# Designing a minibinder for a bacterial HTH iclR-type domain-containing protein

Target sequence: MDLFSGNISHMIFKASINPDLGKISLSKGMLGVLSALNGSRDVASVSRVLKIPMTDLRPILRKLHKHELIVTSVKAGPMLNGDFISLLQTQLADVMGPIANMLIKDAMKRMAVSPTSVPVNRATELIDLISLKIPIDDKKRAFRESMLNRAAT

Starting binder sequence: SDLLKRLKLVYVVPADDIDPLIVELDDDPNDPRVHIIPRPDGGVTIGLRKPGSPYWYYYEEPEPEPSAAEFFALLPEIDFDELDYSDLN

Modelled complex:
């Protein structure tokens, strides 16, 4: 299971060139993708700007990352604060009981984030991943709606 | 355009004599290629070849040099389809 097996649309990459890189031959198309990865655009934006479908873009990104020509980058932007994370834990524990912390930890591990480093623009992804684990539909819907409402503020 | 005026040709290599350590990332034989060769000082050497040309032409950024990352980010402004490689022979 690699970094590029799931939803990559939200990821931000930037070009990384250092003296320890090997000697590389790129296609013109790969160079175009590499140059669009400026540390500010997410993959969805790269796909739109270059007019490259995700099915073509994903293998290019995989190759560039394998050869250390790109690194993941977190765009400077707001992170979810501790009050949101505490509310998430409390609200999930009210629904799921003592396994709530494990469910949150698993979702964050799947997202490759930590409790202090969840970007605000990924709050919906976090809430949705956790909501999938709630088996009772009425509680799932109520939990999801409550947390999405709080993320919007 | 201003970047192209500033590039320095540093060496030329016959197409059948290129460095065997260069790793090809794309297996499509019809797409033009660019070689990226990192230097110990943090810059890069860029190899260009017109399709069908017997030679690869290698360029470095001029002085004063931007960082390798800044130079690499400027390369897409070069229209590789409109380069006239014959001026470099």
């Amino acid at each position: 299971m690699d970094l590029f097996s799931g939803n990559i649309s939200h990821m931000i990459f930037k070009a990384s060139i250092n003296p320890d890189l090997g000697k590389i031959s790129l296609s013109k198309g790969m160079l175009g993708v590499l140059s669009a990865l400026n540390g500010s655009r997410d993959v969805a934006s790269v796909s739109r700007v270059l007019k490259i479908p995700m099915t073509d873009l994903r293998p290019i990104l995989r190759k560039l990352h394998k050869h250390e020509l790109i690194v993941t980058s977190v765009k400077a932007g707001p992170m979810l604060n501790g009050d949101f994370i505490s509310l998430l834990q409390t609200q999930l524990a009210d629904v799921m009981g003592p396994i709530a912390n494990m469910l949150i930890k698993d979702a964050m591990k799947r997202m490759a984030v930590s409790p202090t480093s969840v970007p605000v623009n990924r709050a919906t992804e976090l809430i949705d991943l956790i909501s999938l684990k709630i088996p009772i539909d009425d509680k799932k819907r109520a939990f999801r709606e409550s947390m999405l409402n709080r993320a919007a503020t | 355009s201003d970047l192209l005026k500033r590039l320095k040709l540093v060496y030329v290599v016959p197409a059948d004599d290129i460095d065997p350590l260069i790793v090809e990332l794309d297996d499509d034989p019809n797409d033009p290629r660019v070689h990226i060769i990192p230097r110990p000082d943090g810059g890069v050497t860029i190899g260009l070849r017109k399709p069908g040309s017997p030679y690869w032409y290698y360029y470095e950024e001029p002085e004063p040099e931007p960082s390798a990352a800044e130079f690499f980010a400027l390369l897409p402004e070069i229209d590789f389809d409109e380069l006239d490689y014959s001026d470099l022979n």

All structures here are computed, so every effect on binding is a prediction rather than a measurement.

## Along the target's strand

Problem: The first candidate changes the starting binder by V23E, H35R and R39T. V23 makes backbone hydrogen bonds with target K23 and S25, H35 rests on target S25, and R39 grazes target P19. How does it fare?

Solution: Predicted binding is much weaker, so the starting design remains the current lead. E23 keeps the backbone bonds and reaches target H67, R35 still meets target S25, and T39 has no steady contact. These small differences do not explain the loss.

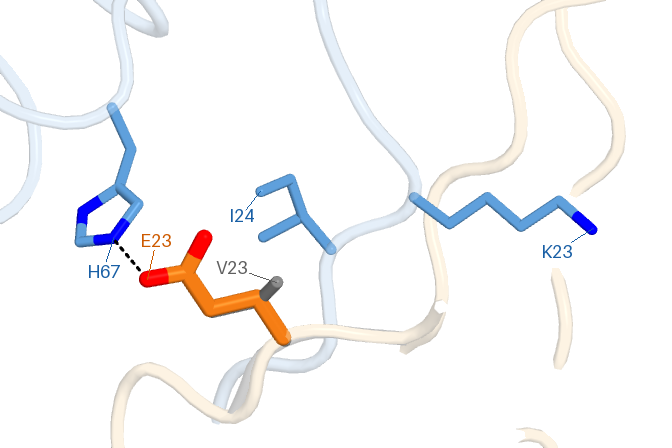
V23E near target K23, I24 and H67, with the old side chain gray, the new one orange and target residues blue. In every panel, a dashed line is a polar contact in that particular model; a bond that most other predictions lack is treated as absent in the text.

Problem: Binder D26, R33 and H35 sit against target S27, S27 and S25 respectively, with D26 also forming a hydrogen bond. What do D26Y, R33L and H35K do?

Solution: They are predicted to diminish binding sharply, and no reliable bound arrangement emerges. Losing aspartate's bond to the serine may contribute.

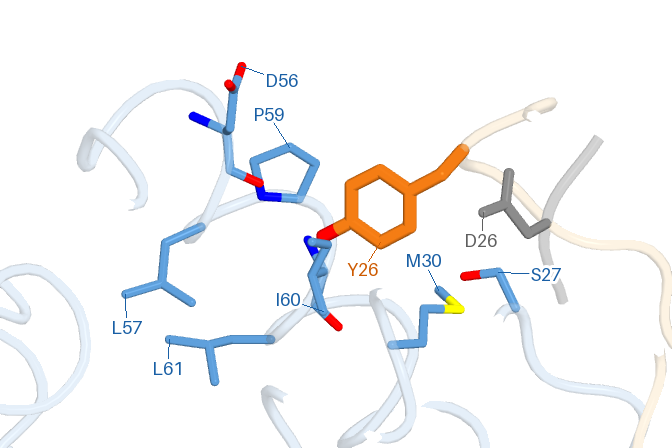
D26Y overlaid on the lead's pose, near target S27, M30 and I60.

Problem: Binder D19 forms a salt bridge with target K23, which binder I37 also touches, while binder E24 hydrogen-bonds to target S25. What follows from D19V, E24Q and I37A?

Solution: The set is predicted to be very damaging, leaving the binder's placement uncertain. Valine cannot form a salt bridge and alanine offers little surface, so the target lysine probably loses support.

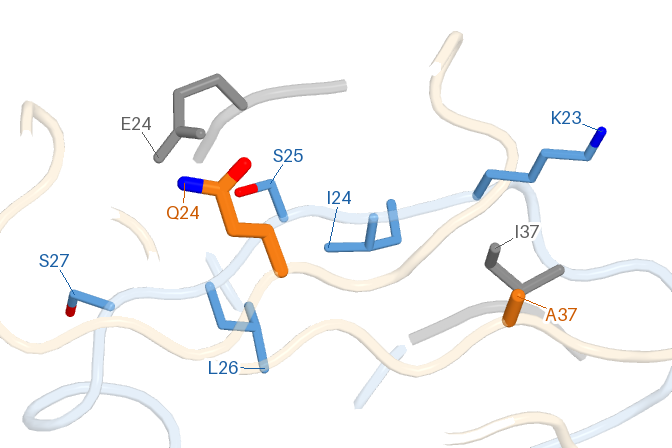
E24Q and I37A overlaid on the lead's pose, along target K23 to S27.

Problem: What happens with E24D and V34K? E24 bonds to target S25, while V34, in the binder's second strand, pairs backbones with target L26 and touches target L31.

Solution: Predicted binding is far weaker, with no dependable model of the complex. A charged lysine may be unwelcome beside the leucines, and the shorter aspartate may not reach the serine.

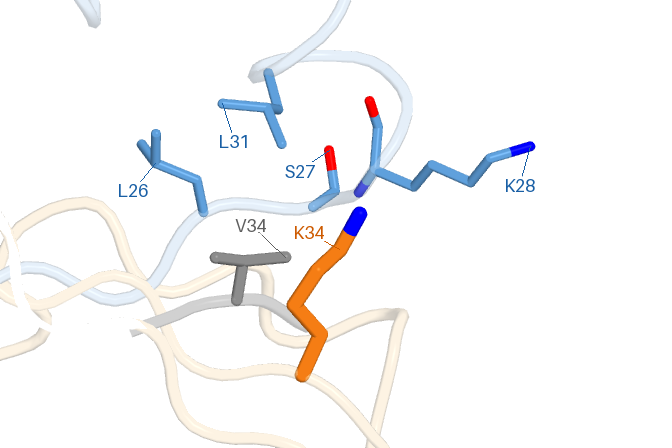
V34K overlaid on the lead's pose, near target L26, K28 and L31.

Problem: Binder L25 nestles against target I24, L26, M30 and H67. Binder V34 touches target L31, and binder F72 covers target A15, I17, L31 and L34. How do L25F, V34Q and F72L compare?

Solution: Together they are predicted to diminish binding greatly, and the docking is unresolved. Polar glutamine beside a leucine is one possible cause, but the result cannot be assigned to any single substitution.

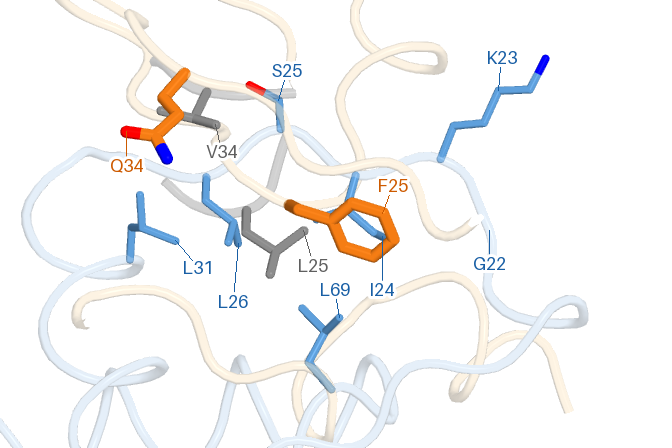
L25F and V34Q overlaid on the lead's pose, near target I24, L26 and L31.

## The binder's second helix and strand-side loop

Problem: The next candidate carries R33E, F72P and F80L. R33 rests on target S27, helical F72 on the nonpolar patch around target I17, and loop residue F80 on target K28. What is the effect?

Solution: The trio is predicted to be tolerated, with binding about the same, and is not carried forward. P72 loses steady contact, E33 only brushes the target, and L80 touches target K28 and L31. Hydrogen bonds to target S27 disappear, but a new salt bridge between binder D27 and target K63 may help compensate.

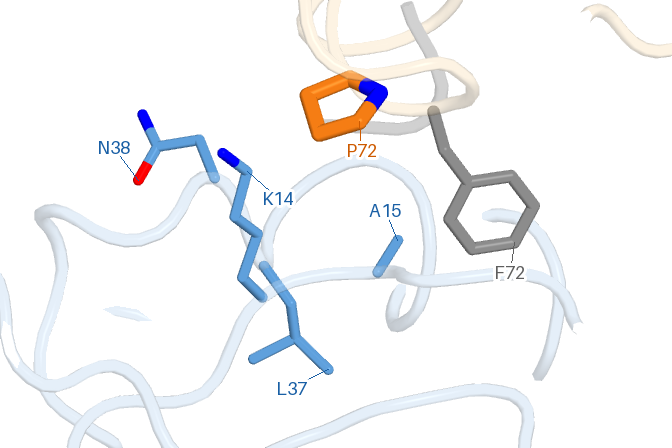
F72P near target A15, L37 and N38, with the old binder overlaid on the new pose.

Problem: Binder E24 bonds to target S25, and binder A68, in the second helix, touches target I17. What comes of E24L with A68R?

Solution: Predicted binding is much weaker, and the binder finds no convincing position. Leucine's side chain cannot hydrogen-bond, and arginine may crowd the target isoleucine.

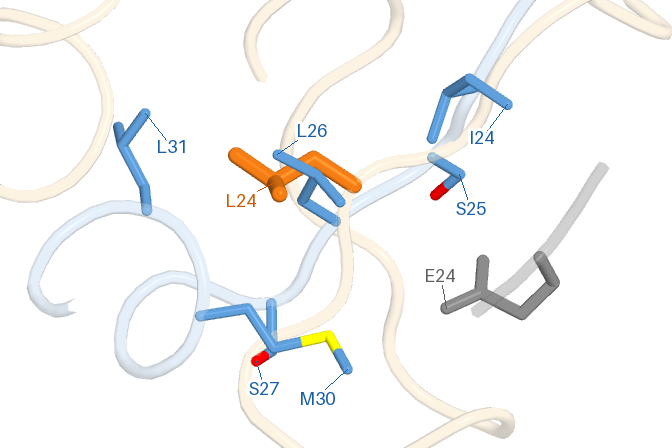
E24L overlaid on the lead's pose, near target S25, L26 and S27.

Problem: How does the binder respond to D31H and R39V? Loop residue D31 hydrogen-bonds to target S27, while R39 only skims target P19.

Solution: The pair is predicted to be severely damaging. With no trustworthy complex the cause is unclear, though histidine's ring may fit poorly beside the serine.

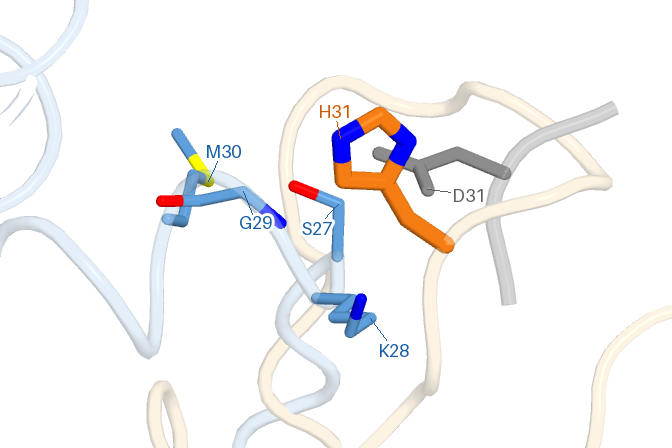
D31H overlaid on the lead's pose, beside target S27 to M30.

Problem: D31E lengthens the acid that bonds to target S27, and A68S adds a hydroxyl to a residue touching target I17. Does binding shift?

Solution: Predicted binding is essentially unchanged, and the current lead stays. E31 touches target S27 without the hydrogen bond, S68 loses steady contact, and binder E24 gains packing against target S25. That hydrogen bond from position 31 therefore seems dispensable.

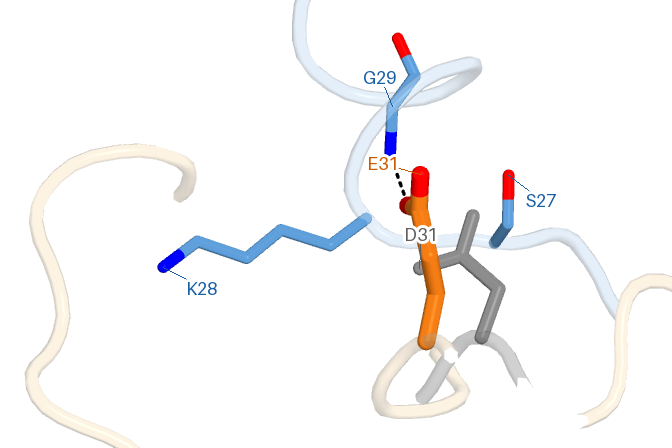
D31E beside target S27, K28 and G29.

Problem: Binder L25 lies among target I24, L26, M30 and H67, binder R39 grazes target P19, and binder V44, in the third strand, meets target I17. What about L25Q, R39F and V44I?

Solution: This candidate is predicted to diminish binding steeply and yields no reliable pose. Polar glutamine in a largely nonpolar site is a plausible cause, though it is not tested alone.

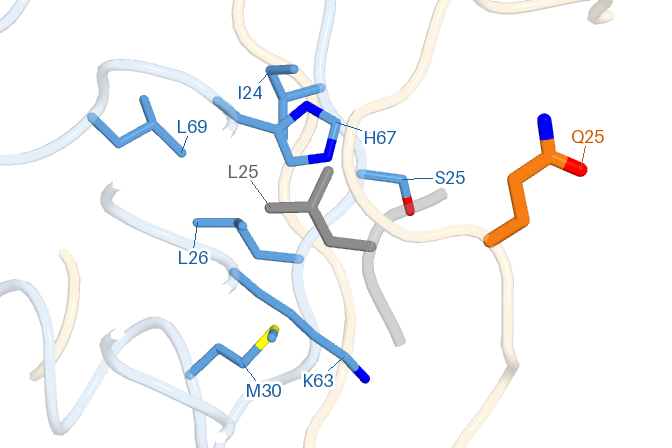
L25Q overlaid on the lead's pose, among target I24, L26, M30 and H67.

Problem: E24P and P40R alter two loop residues, one bonded to target S25 and the other just within reach of target P19. What results?

Solution: Predicted binding is weaker. P24 and R40 only brush those same partners, and binder D31 loses its hydrogen bond to target S27. Proline cannot replace glutamate's bond and may also strain the loop.

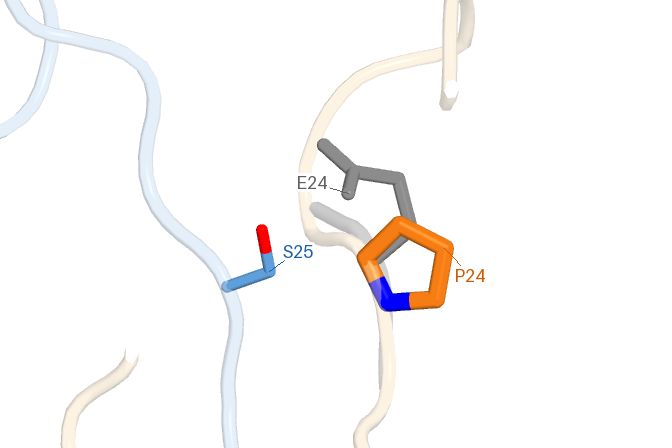
E24P beside target S25.

## The binder's strands and their surroundings

Problem: Binder P32 and V34 make backbone hydrogen bonds with target K28 and L26 respectively, and the valine also touches target L31. What do P32N and V34A do?

Solution: They are predicted to boost binding, and this candidate becomes the current lead. Both backbone bonds persist. A34 gives up the contact with target L31, but N32 now leans on target K28 and binder R33 on target L26. A freer loop or a smaller side chain may let the strands settle together.

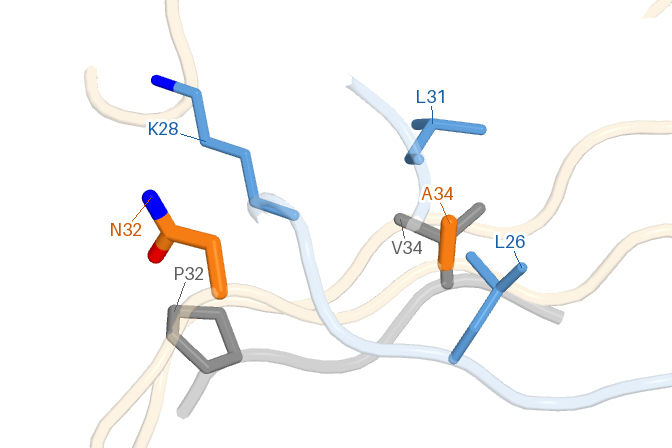
V34A and P32N with target L26, K28 and L31.

Problem: R39L, I46V and A69S are added to the new lead. R39 grazes target P19, while I46, in the third strand, and helical A69 lack steady target contacts. Do they matter?

Solution: The combination is predicted to be highly damaging, with no well-defined complex. Direct contacts offer no explanation, although the binder's own fold could be affected.

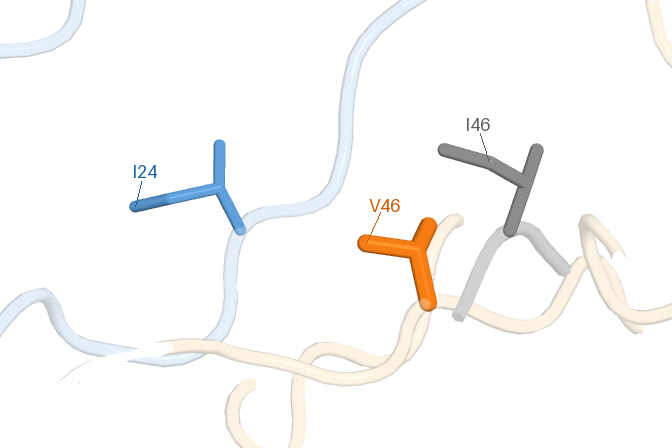
I46V overlaid on the lead's pose, near target I24.

## Around the target's helices

Problem: Neither F71, in the binder's second helix, nor its loop residue Y85 touches the target consistently. What is the effect of F71L and Y85E?

Solution: They are predicted to diminish binding. The replacements make no steady contact either, so any cause is probably indirect, such as lost aromatic packing within the binder.

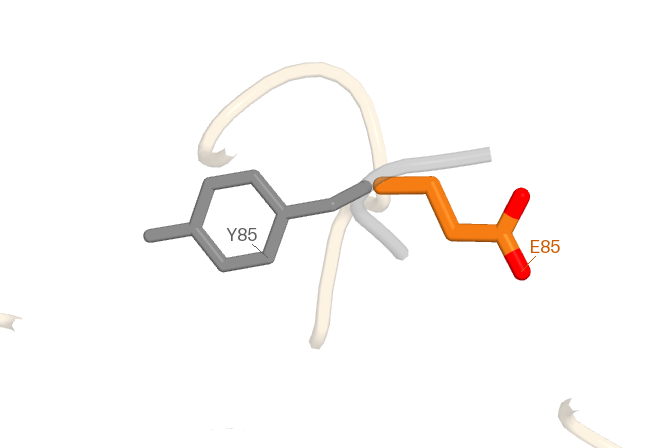
Y85E, with no target residue close enough to draw.

Problem: Binder P76, in the second helix, rests on target S35. In the binder's loop, L21 skims target K23 and D17 has no steady partner. How do D17E, L21S and P76E fare?

Solution: The set is predicted to be advantageous, and all three join the current lead. E76 hydrogen-bonds to target S35 and lies against target K28 and G32, while E17 and S21 add no contacts. Elsewhere, binder L25 gains target K63, while binder I36 and P38 lose some packing. Glutamate's reach along the target helix may explain the gain, but its effect is not isolated.

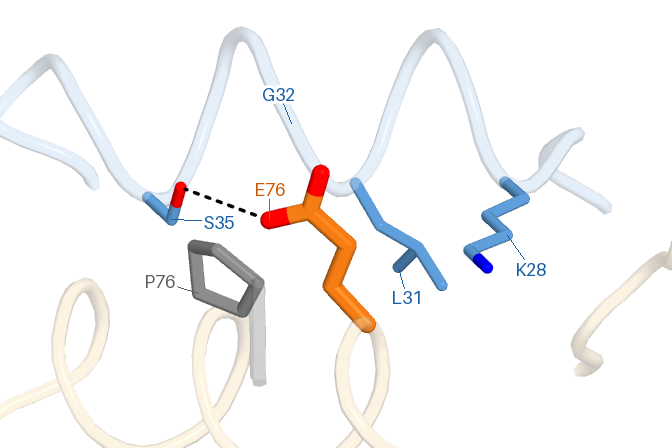
P76E against target K28, L31, G32 and S35.

Problem: Binder V23 pairs backbones with target K23 and S25, binder A34 does so with target L26, and binder A69 now touches target N38. What follows from V23Y, A34D and A69M?

Solution: Predicted binding is far weaker. Y23 lies against the target strand, but its backbone bonds pass to binder E24, and binder D19 loses its salt bridge. D34 keeps its backbone bond, and M69 adds contact with target S35. The slipped pairing may be costly, as may a charge near the target's leucines.

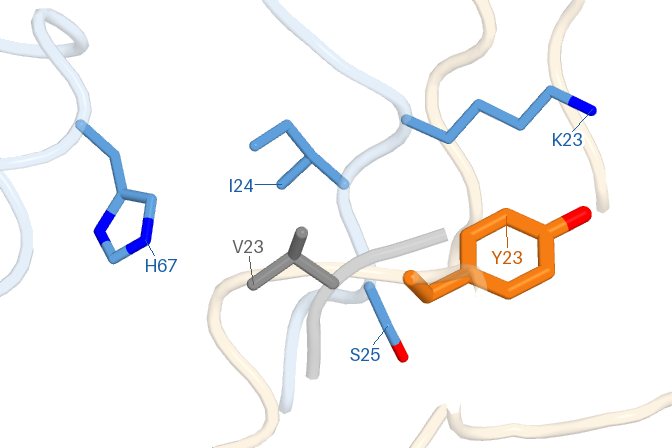
V23Y near target K23, I24, S25 and H67.

Problem: Binder L25 now touches target I24, L26, K63 and H67, and binder A73 lightly meets target S35. What do L25Y and A73N bring?

Solution: They are predicted to diminish binding greatly. N73 reaches target N38, but Y25 loses both packing and a backbone hydrogen bond with target K63, and binder R33 loses its bonds to target S25. Tyrosine's hydroxyl may sit badly in this largely nonpolar site.

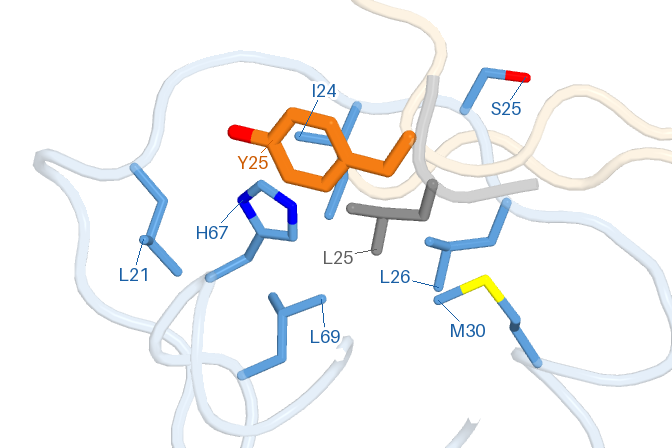
L25Y among target I24, L26, M30 and H67.

Problem: L25F replaces the same leucine against target I24, L26, K63 and H67, while E77G changes a helical residue with no steady target contact. How does this pair compare?

Solution: Predicted binding is stronger, and both substitutions enter the current lead. F25 retains leucine's contacts and backbone bonds and adds target M30 and L64. A ring without a hydroxyl probably fills the site better, though E77G may contribute. The earlier loss with L25F thus likely reflects its companion substitutions or the different background.

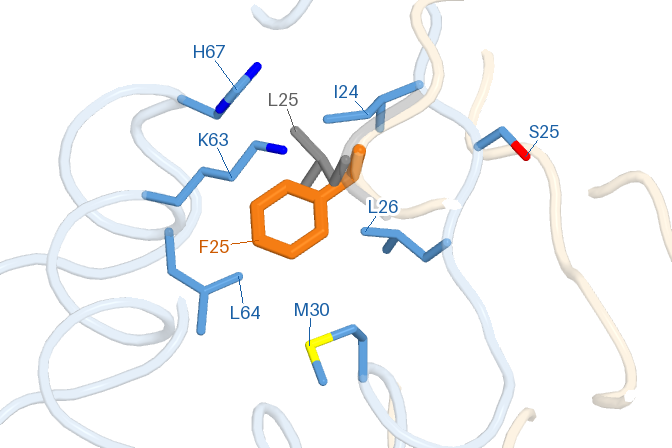
L25F among target I24, L26, M30, K63, L64 and H67.

## The whole interface

The best design overall carries D17E, L21S, L25F, P32N, V34A, P76E and E77G, and its predicted binding is far stronger than the starting binder's.

Final sequence: SDLLKRLKLVYVVPADEIDPSIVEFDDDPNDNRAHIIPRPDGGVTIGLRKPGSPYWYYYEEPEPEPSAAEFFALLEGIDFDELDYSDLN

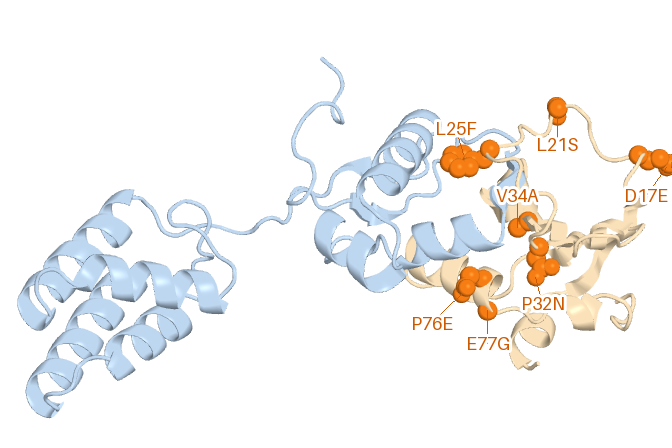
The final complex, with the target pale blue, the binder pale orange and side chains that differ from the start as orange spheres.

The predictions favor a binder that holds the target's K23 to K28 stretch through backbone hydrogen bonds from positions 23, 25, 32, 34 and 36. Position 25 suits a large nonpolar side chain, with phenylalanine reaching target M30 and L64. Position 34 suits a small nonpolar one, with alanine favored alongside asparagine at 32. Acidic binder residues D19, E24 and D26 complement target K23, S25 and S27.

On the binder's second helix, the favored design places glutamate at 76 beside target K28 and G32. Binder F72 covers the nonpolar patch around target I17 and L31, although one candidate tolerates its loss.

The predictions argue against polar side chains at binder positions 25 and 34, and against shifting the strand pairing. Every candidate replacing binder V23, E24, H35 or R39 also has weaker predicted binding. Because substitutions always come in groups, each of these preferences remains an inference.